# Nanobody design against a Flexistipes MoaD/ThiS family protein

Target, a MoaD/ThiS family protein from Flexistipes: MIKVKIYGILRGYTGAAGLDLKNGITAAEIKSRLFGDKLDHSYIKVLLNGEHVDDKTVLADTSVSLFYIGGGGYPGG

Starting nanobody, numbered sequentially along the chain: DVQLQESGGGLVQAGGSLRLSCAASGSISSYIATGWWRQAPGKEREFVARIFYGEIIKLADSVKGRFTISIDSAENTLALQMNRLKPEDTAVYYCFAWDDVVYWGQGTQVTVSS

The two are predicted to dock like this:
């Protein structure tokens, strides 16, 4: 199972702070399933162990955190 | 106006420790991101550490295992514990807070002598 932790404004779209998904899907597929055509997906950050994962990364038996960074001025890191 | 104030900088011998603090005028735990960057003489500003939502920590590779970032909710401060300091850690350390707008502190000098 992929455990998905959801933060900030994203909770308003999912209605939950967490959910489970099947193994073998990409970070992009997580975004599509949870948010559809809502939000600019390039601002939805998917983190594994505090590190950004690429949209094409296939996930299995892990926990990821999702949050939205769409405002200007974030210094990175 | 959000104000950030760093403290705890100073001169320390290599191998020593320092603890930096960043006090915020608002609740430090309410920001989406808080963290530290540093700038050594003649170099570009460099990422050190940050926390998302008070939970999700990232450290730069150069400081992993030596530095720890934390939020002290009781003191309403962001802290950077720096152990096993090296001359290469010499820099001005800036705290930041971000909630769709970035706020920077004025910086605190850390000097590590050999």

All structures and effects described here were computed for the binding interface, not measured.

## Trial 1: Ile56→Leu

The binder's Ile56, in CDR2, rested against target Tyr7, Ser65 and Phe67. Leucine was predicted to bind more tightly, and this design became the reference for further replacements. It kept those contacts and added target Leu47, while binder Arg50 reached target Gly77. Branching farther from the backbone probably suited this largely hydrophobic strand surface.

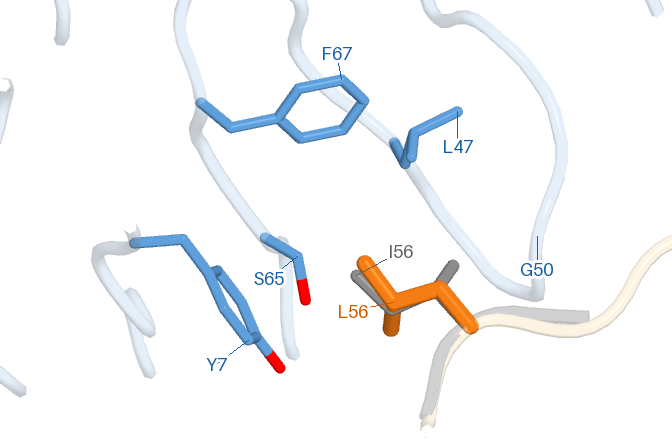
Ile56→Leu beside target Tyr7, Leu47, Ser65 and Phe67, with the old side chain gray, the new one orange and target residues blue. These views use one predicted model apiece and draw its polar contacts as dashes; some don't hold up in repeat predictions, and the text doesn't count them.

## Trial 2: Phe52→Ala + Asp100→Ile

Phe52 (CDR2) lay against target Leu47, Phe67, Ile69 and Tyr74, and Asp100 (CDR3) touched target Gly71. The calculation strongly disfavored the pair. No reliable binding arrangement emerged. Alanine may have left a hydrophobic gap, although either replacement could have been responsible.

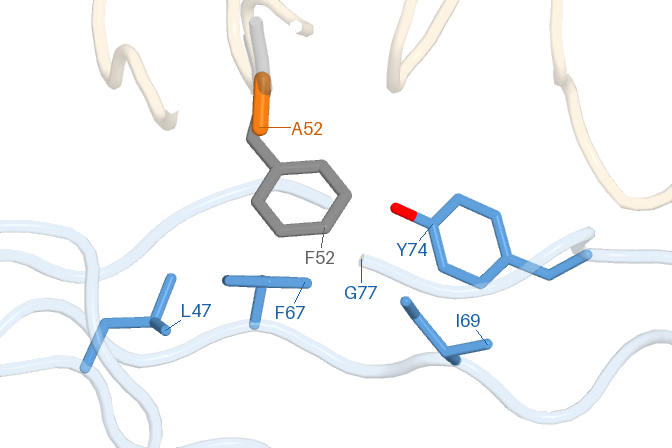
Phe52→Ala, overlaid on the reference pose, with target Leu47, Phe67, Ile69 and Tyr74.

## Trial 3: Ala33→Val

Ala33, in CDR1, sat against target Tyr74. Valine was expected to make a much weaker binder. The nanobody could not be placed with confidence, suggesting little room for two more methyl groups.

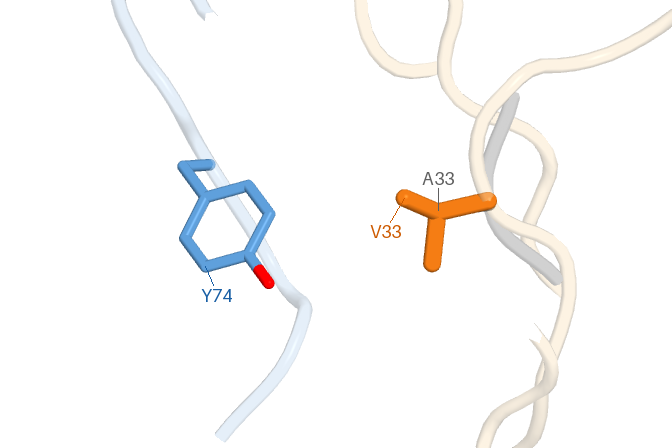
Ala33→Val next to target Tyr74.

## Trial 4: Tyr53→Met + Leu56→Tyr

In CDR2, Tyr53 contacted target Tyr7, Gly8 and Phe67, while Leu56 covered target Tyr7, Leu47, Ser65 and Phe67. The pair was predicted to be neutral and was not kept. In a shifted pose, Met53 retained only Tyr7 and Tyr56 moved to target Asn49. Binder Ile32 took up Tyr7 and Phe67, perhaps offsetting the losses.

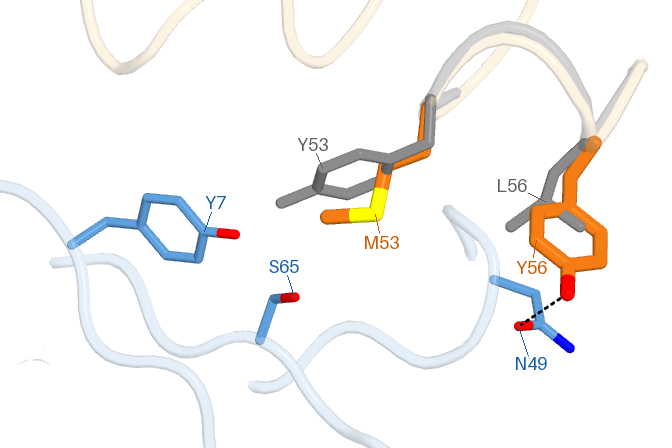
Leu56→Tyr + Tyr53→Met near target Tyr7, Asn49 and Ser65, with the old binder overlaid on the new pose.

## Trial 5: Tyr53→Ile + Leu56→Gly

The same two binder residues, which shared target Tyr7 and Phe67, were replaced differently. This variant was predicted to bind more weakly. Its placement was uncertain. Glycine removed a hydrophobic side chain and may have loosened CDR2, but its effect was not isolated.

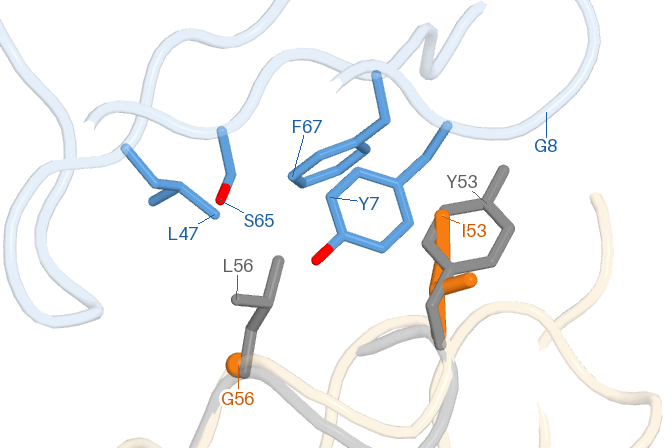
Leu56→Gly + Tyr53→Ile, overlaid on the reference pose, with target Tyr7, Leu47 and Phe67.

## Trial 6: Leu56→Lys + Lys58→Asn + Phe96→Tyr

Leu56 lay on the target's strands, Lys58 (CDR2) touched target Gly77 and formed a salt bridge with target Glu51, and Phe96 (CDR3) met target Tyr74 and Pro75. The combination was predicted to be strongly deleterious. No dependable pose was found. Plausible costs included a charge on a hydrophobic patch, a lost salt bridge and a crowded hydroxyl.

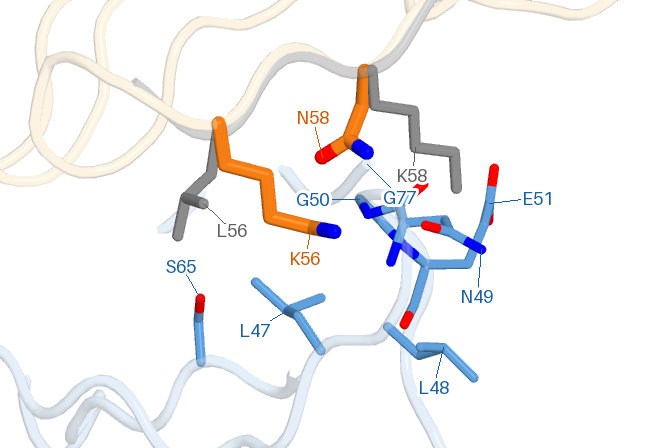
Leu56→Lys + Lys58→Asn, overlaid on the reference pose, with target Leu47, Glu51, Ser65 and Gly77.

## Trial 7: Ala33→Phe + Phe52→Thr

Both binder residues touched target Tyr74, and Phe52 also met target Leu47, Phe67 and Ile69. Much weaker binding was predicted. The complex was poorly defined. A ring at 33 probably overfilled a site that had not accepted valine, and threonine offered less nonpolar surface at 52.

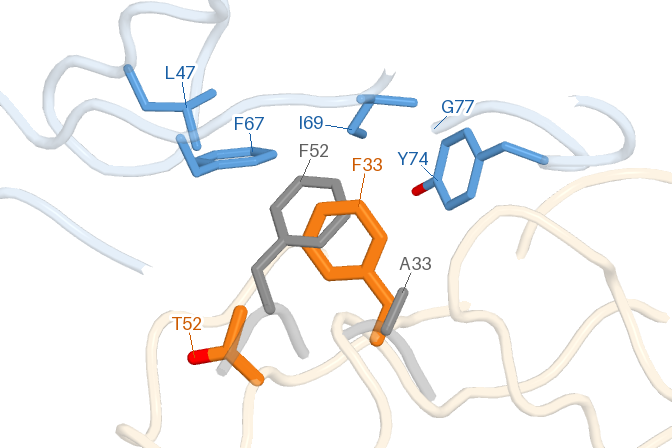
Phe52→Thr + Ala33→Phe, overlaid on the reference pose, with target Leu47, Phe67, Ile69 and Tyr74.

## Trial 8: Phe52→Tyr + Leu56→Ile

Phe52 and Leu56 both leaned on target Leu47 and Phe67. The variant was heavily disfavored by the calculation. It lacked a trustworthy pose. Restoring Ile56 had only a moderate cost on the evidence of trial 1, so a hydroxyl among hydrophobic residues at 52 may have added to the penalty.

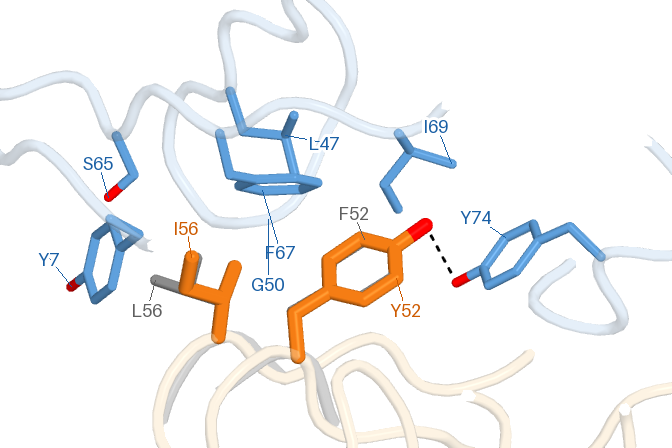
Phe52→Tyr + Leu56→Ile with target Tyr7, Leu47, Phe67, Ile69 and Tyr74.

## Trial 9: Ala33→Asp + Phe96→Leu

Ala33 and Phe96 both contacted target Tyr74, and Phe96 also touched target Pro75. A far weaker binder was expected. The prediction gave no clear docking arrangement. Aspartate may have buried a charge in a tight space, and leucine may have supported the proline less well.

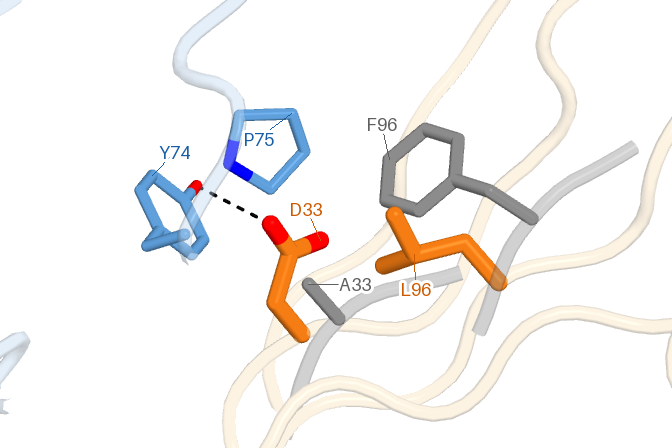
Phe96→Leu + Ala33→Asp beside target Tyr74 and Pro75.

## Trial 10: Phe52→Trp + Val101→Gln

Phe52 sat among target Leu47, Phe67, Ile69 and Tyr74, whereas Val101 (CDR3) only grazed target Gly72. The pair was predicted to be deleterious. The pose was unresolved. Tryptophan may have been too bulky, though glutamine was not tested separately.

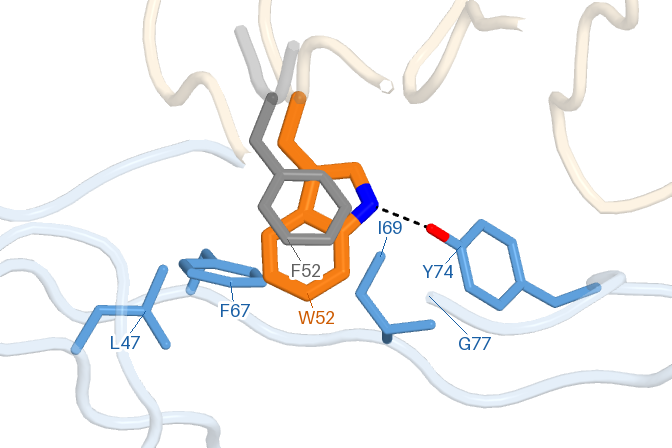
Phe52→Trp with target Leu47, Phe67, Ile69 and Tyr74.

## Trial 11: Val102→Arg

Val102, in CDR3, rested on target Gly73. Arginine left predicted binding essentially unchanged and was not adopted. It hydrogen-bonded to the Gly73 backbone and also touched target Pro75. The cost of immobilizing a long, charged side chain may have cancelled these gains.

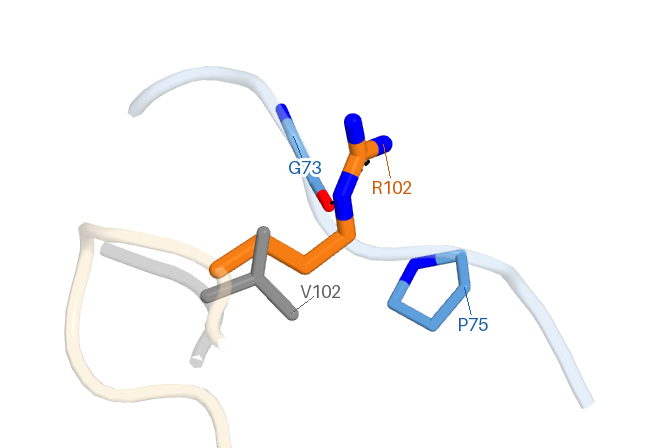
Val102→Arg beside target Gly73 and Pro75.

## Trial 12: Tyr53→Ile + Asp100→Asn

Tyr53 lay against target Tyr7, Gly8 and Phe67, and Asp100 against target Gly71. The calculation favored this pair, making it the new reference.

The pose shifted. Ile53 kept Tyr7 and Phe67 and added a hydrogen bond from its backbone to Tyr7. Asn100 hydrogen-bonded to the backbone of target Tyr68, Gly70 and Gly71. Binder Ser30 reached target Gly8 and Arg11, and binder Ile32 met Phe67, while binder Arg50 lost several contacts. An amide can donate as well as accept hydrogen bonds, which probably suited the exposed backbone. Ile53 had also appeared in trial 5, so its effect evidently depended on, or was outweighed by, the accompanying replacement.

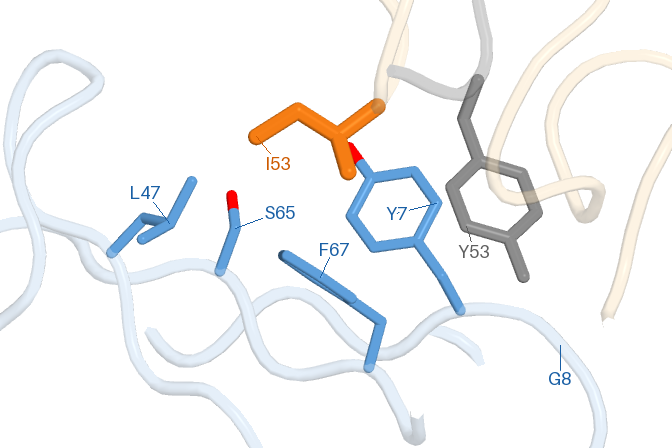
Tyr53→Ile with target Tyr7, Gly8, Leu47 and Phe67.

## Trial 13: Ser30→Ala + Leu56→Val + Asp99→Glu

Ser30 (CDR1) touched target Arg11 and shared a backbone hydrogen bond with target Gly8. Leu56 now lay on target Gly50, and Asp99 (CDR3) touched Gly8 and hydrogen-bonded to the backbone of target Ile9. The variant was predicted to bind much more weakly. No pose could be assigned reliably. Glutamate may have overshot the backbone, or valine fallen short of the target.

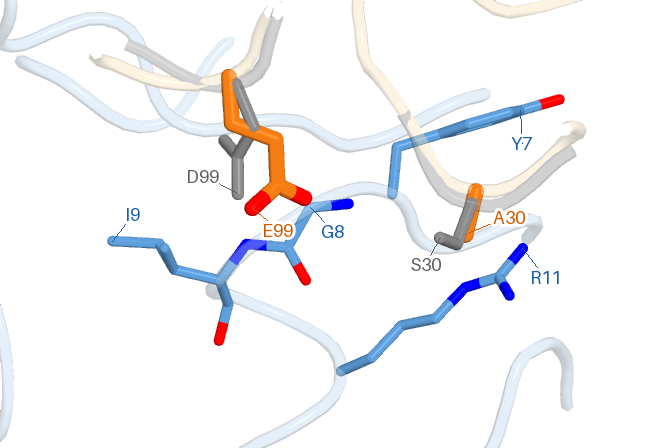
Asp99→Glu + Ser30→Ala, overlaid on the reference pose, with target Gly8, Ile9 and Arg11.

## Trial 14: Ser30→Asp + Tyr31→Phe + Phe52→Leu

Ser30 contacted target Gly8 and Arg11, Tyr31 (CDR1) brushed target Tyr7, and Phe52 met target Phe67 and Tyr74. This design was expected to be a much stronger binder and became the reference.

Asp30 only skimmed Tyr7 and Arg11, Phe31 remained marginal, and Leu52 kept just Phe67. Elsewhere in the binder, Ile32 gained Tyr7, Glu55 hydrogen-bonded to the backbone of target Gly50, and Lys58 touched target Gly77. Ala33 left Tyr74, and Ile53 and Trp98 each lost a hydrogen bond. A negative charge near Arg11 and a compact hydrophobe at 52 may both have helped, but the contacts did not explain so large a gain.

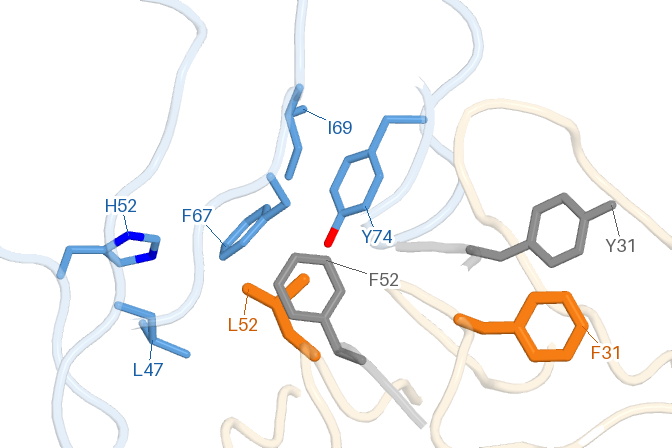
Phe52→Leu + Tyr31→Phe with target Leu47, Phe67, Ile69 and Tyr74.

## Trial 15: Ile28→Leu + Phe31→Met

In CDR1, Ile28 had no persistent target contact and Phe31 only grazed target Tyr7. The replacements were predicted to be beneficial and were carried into the reference. Contacts at both positions stayed the same and offered no explanation; an effect on loop shape was possible.

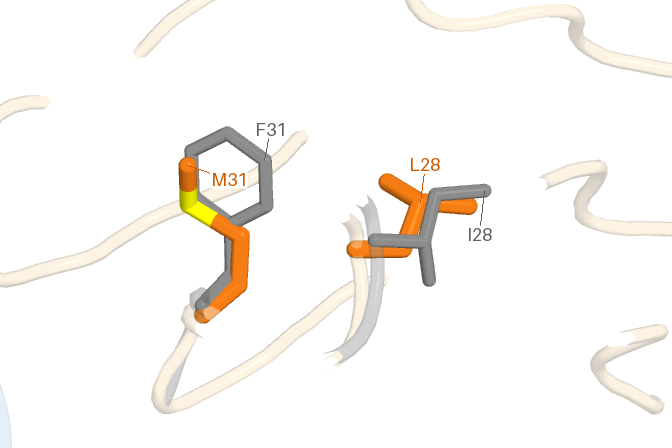
Phe31→Met + Ile28→Leu, with no target residue close enough to be drawn.

## Trial 16: Ile32→Thr + Leu56→Trp

Ile32 (CDR1) lay against target Tyr7 and Phe67, and Leu56 against target Leu47 and Gly50. The calculation strongly disfavored the pair. Thr32 lost Tyr7, and Trp56 exchanged Leu47 for target Asn49. Binder Ile53 also left Leu47, and binder Glu55 left Gly50. New CDR3 contacts with target Gly8, Ile9 and Tyr68 apparently could not make up for the reduced hydrophobic packing.

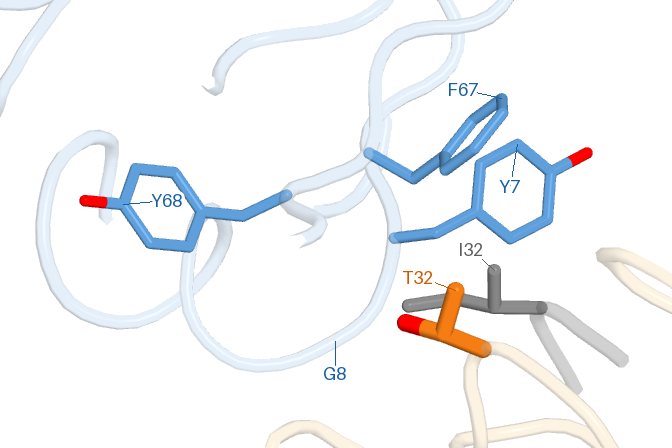
Ile32→Thr with target Tyr7, Gly8, Phe67 and Tyr68.

## Trial 17: Ser29→Tyr

Ser29, in CDR1, made glancing contact with target Lys5 and Tyr7. Tyrosine was predicted to bind far more weakly. It merely brushed target Arg11, while binder Glu55 lost target Gly50 and binder Leu56 lost target Leu47. The bulky ring may have repositioned the nanobody at the expense of CDR2.

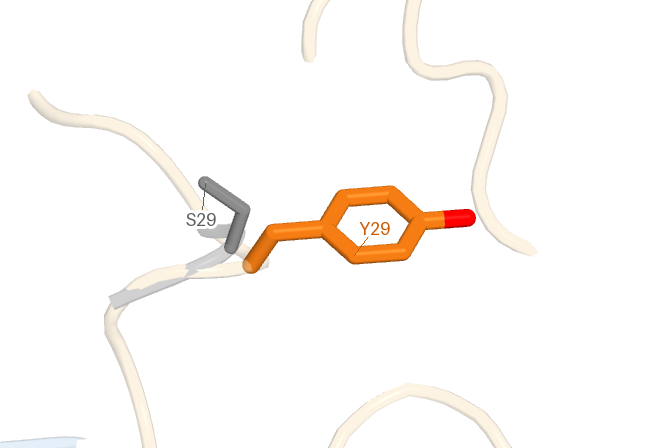
Ser29→Tyr, with the old binder overlaid on the new pose and no target residue close enough to be drawn.

## Trial 18: Ile32→Val

Ile32 spanned target Tyr7 and Phe67. Valine was expected to give a weaker binder and was not kept. It retained only Phe67, with the same gains and losses elsewhere as in trial 16. Isoleucine's extra carbon probably supplied the reach to Tyr7 that both valine and threonine lacked.

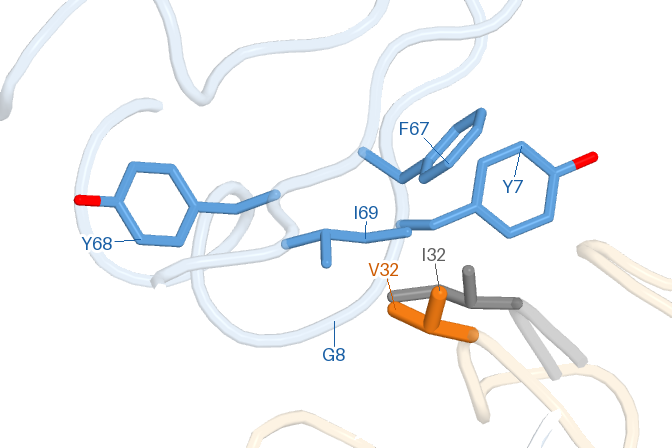
Ile32→Val with target Tyr7, Gly8, Phe67 and Tyr68.

## What the predictions favor

The best design, from trial 15, was predicted to bind much more tightly than the start, with a confidently modelled interface. It carried Ile28→Leu + Ser30→Asp + Tyr31→Met + Phe52→Leu + Tyr53→Ile + Ile56→Leu + Asp100→Asn.

Final sequence: DVQLQESGGGLVQAGGSLRLSCAASGSLSDMIATGWWRQAPGKEREFVARILIGELIKLADSVKGRFTISIDSAENTLALQMNRLKPEDTAVYYCFAWDNVVYWGQGTQVTVSS

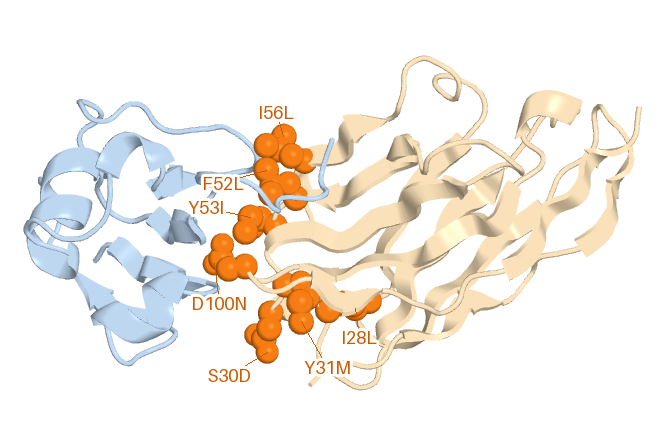
The final complex, with the target pale blue, the binder pale orange and side chains that differ from the start as orange spheres.

The predictions favored medium-sized aliphatic side chains over the target's Tyr7, Leu47 and Phe67, supplied by binder Ile32, Leu52, Ile53 and Leu56. Only the preferences at 32 and 56 were tested in isolation.

The target's glycine-rich tail, including Tyr74 and Pro75, was held by binder aromatics Trp37, Phe47, Phe96 and Trp98, with hydrogen bonds from Arg50 and Lys58. Around these patches, the favored design had polar groups with specific partners. Binder Asp30 formed a salt bridge with target Arg11, Asn100 bonded to the backbone of target Ile9 and Tyr68, and Glu55 to that of target Gly50.

The calculations argued against enlarging binder Ala33, placing a bulky ring at 29 or shortening Ile32. Less conclusively, since these came in combinations, they disfavored tiny, polar or oversized residues at 52 and small or charged ones at 56.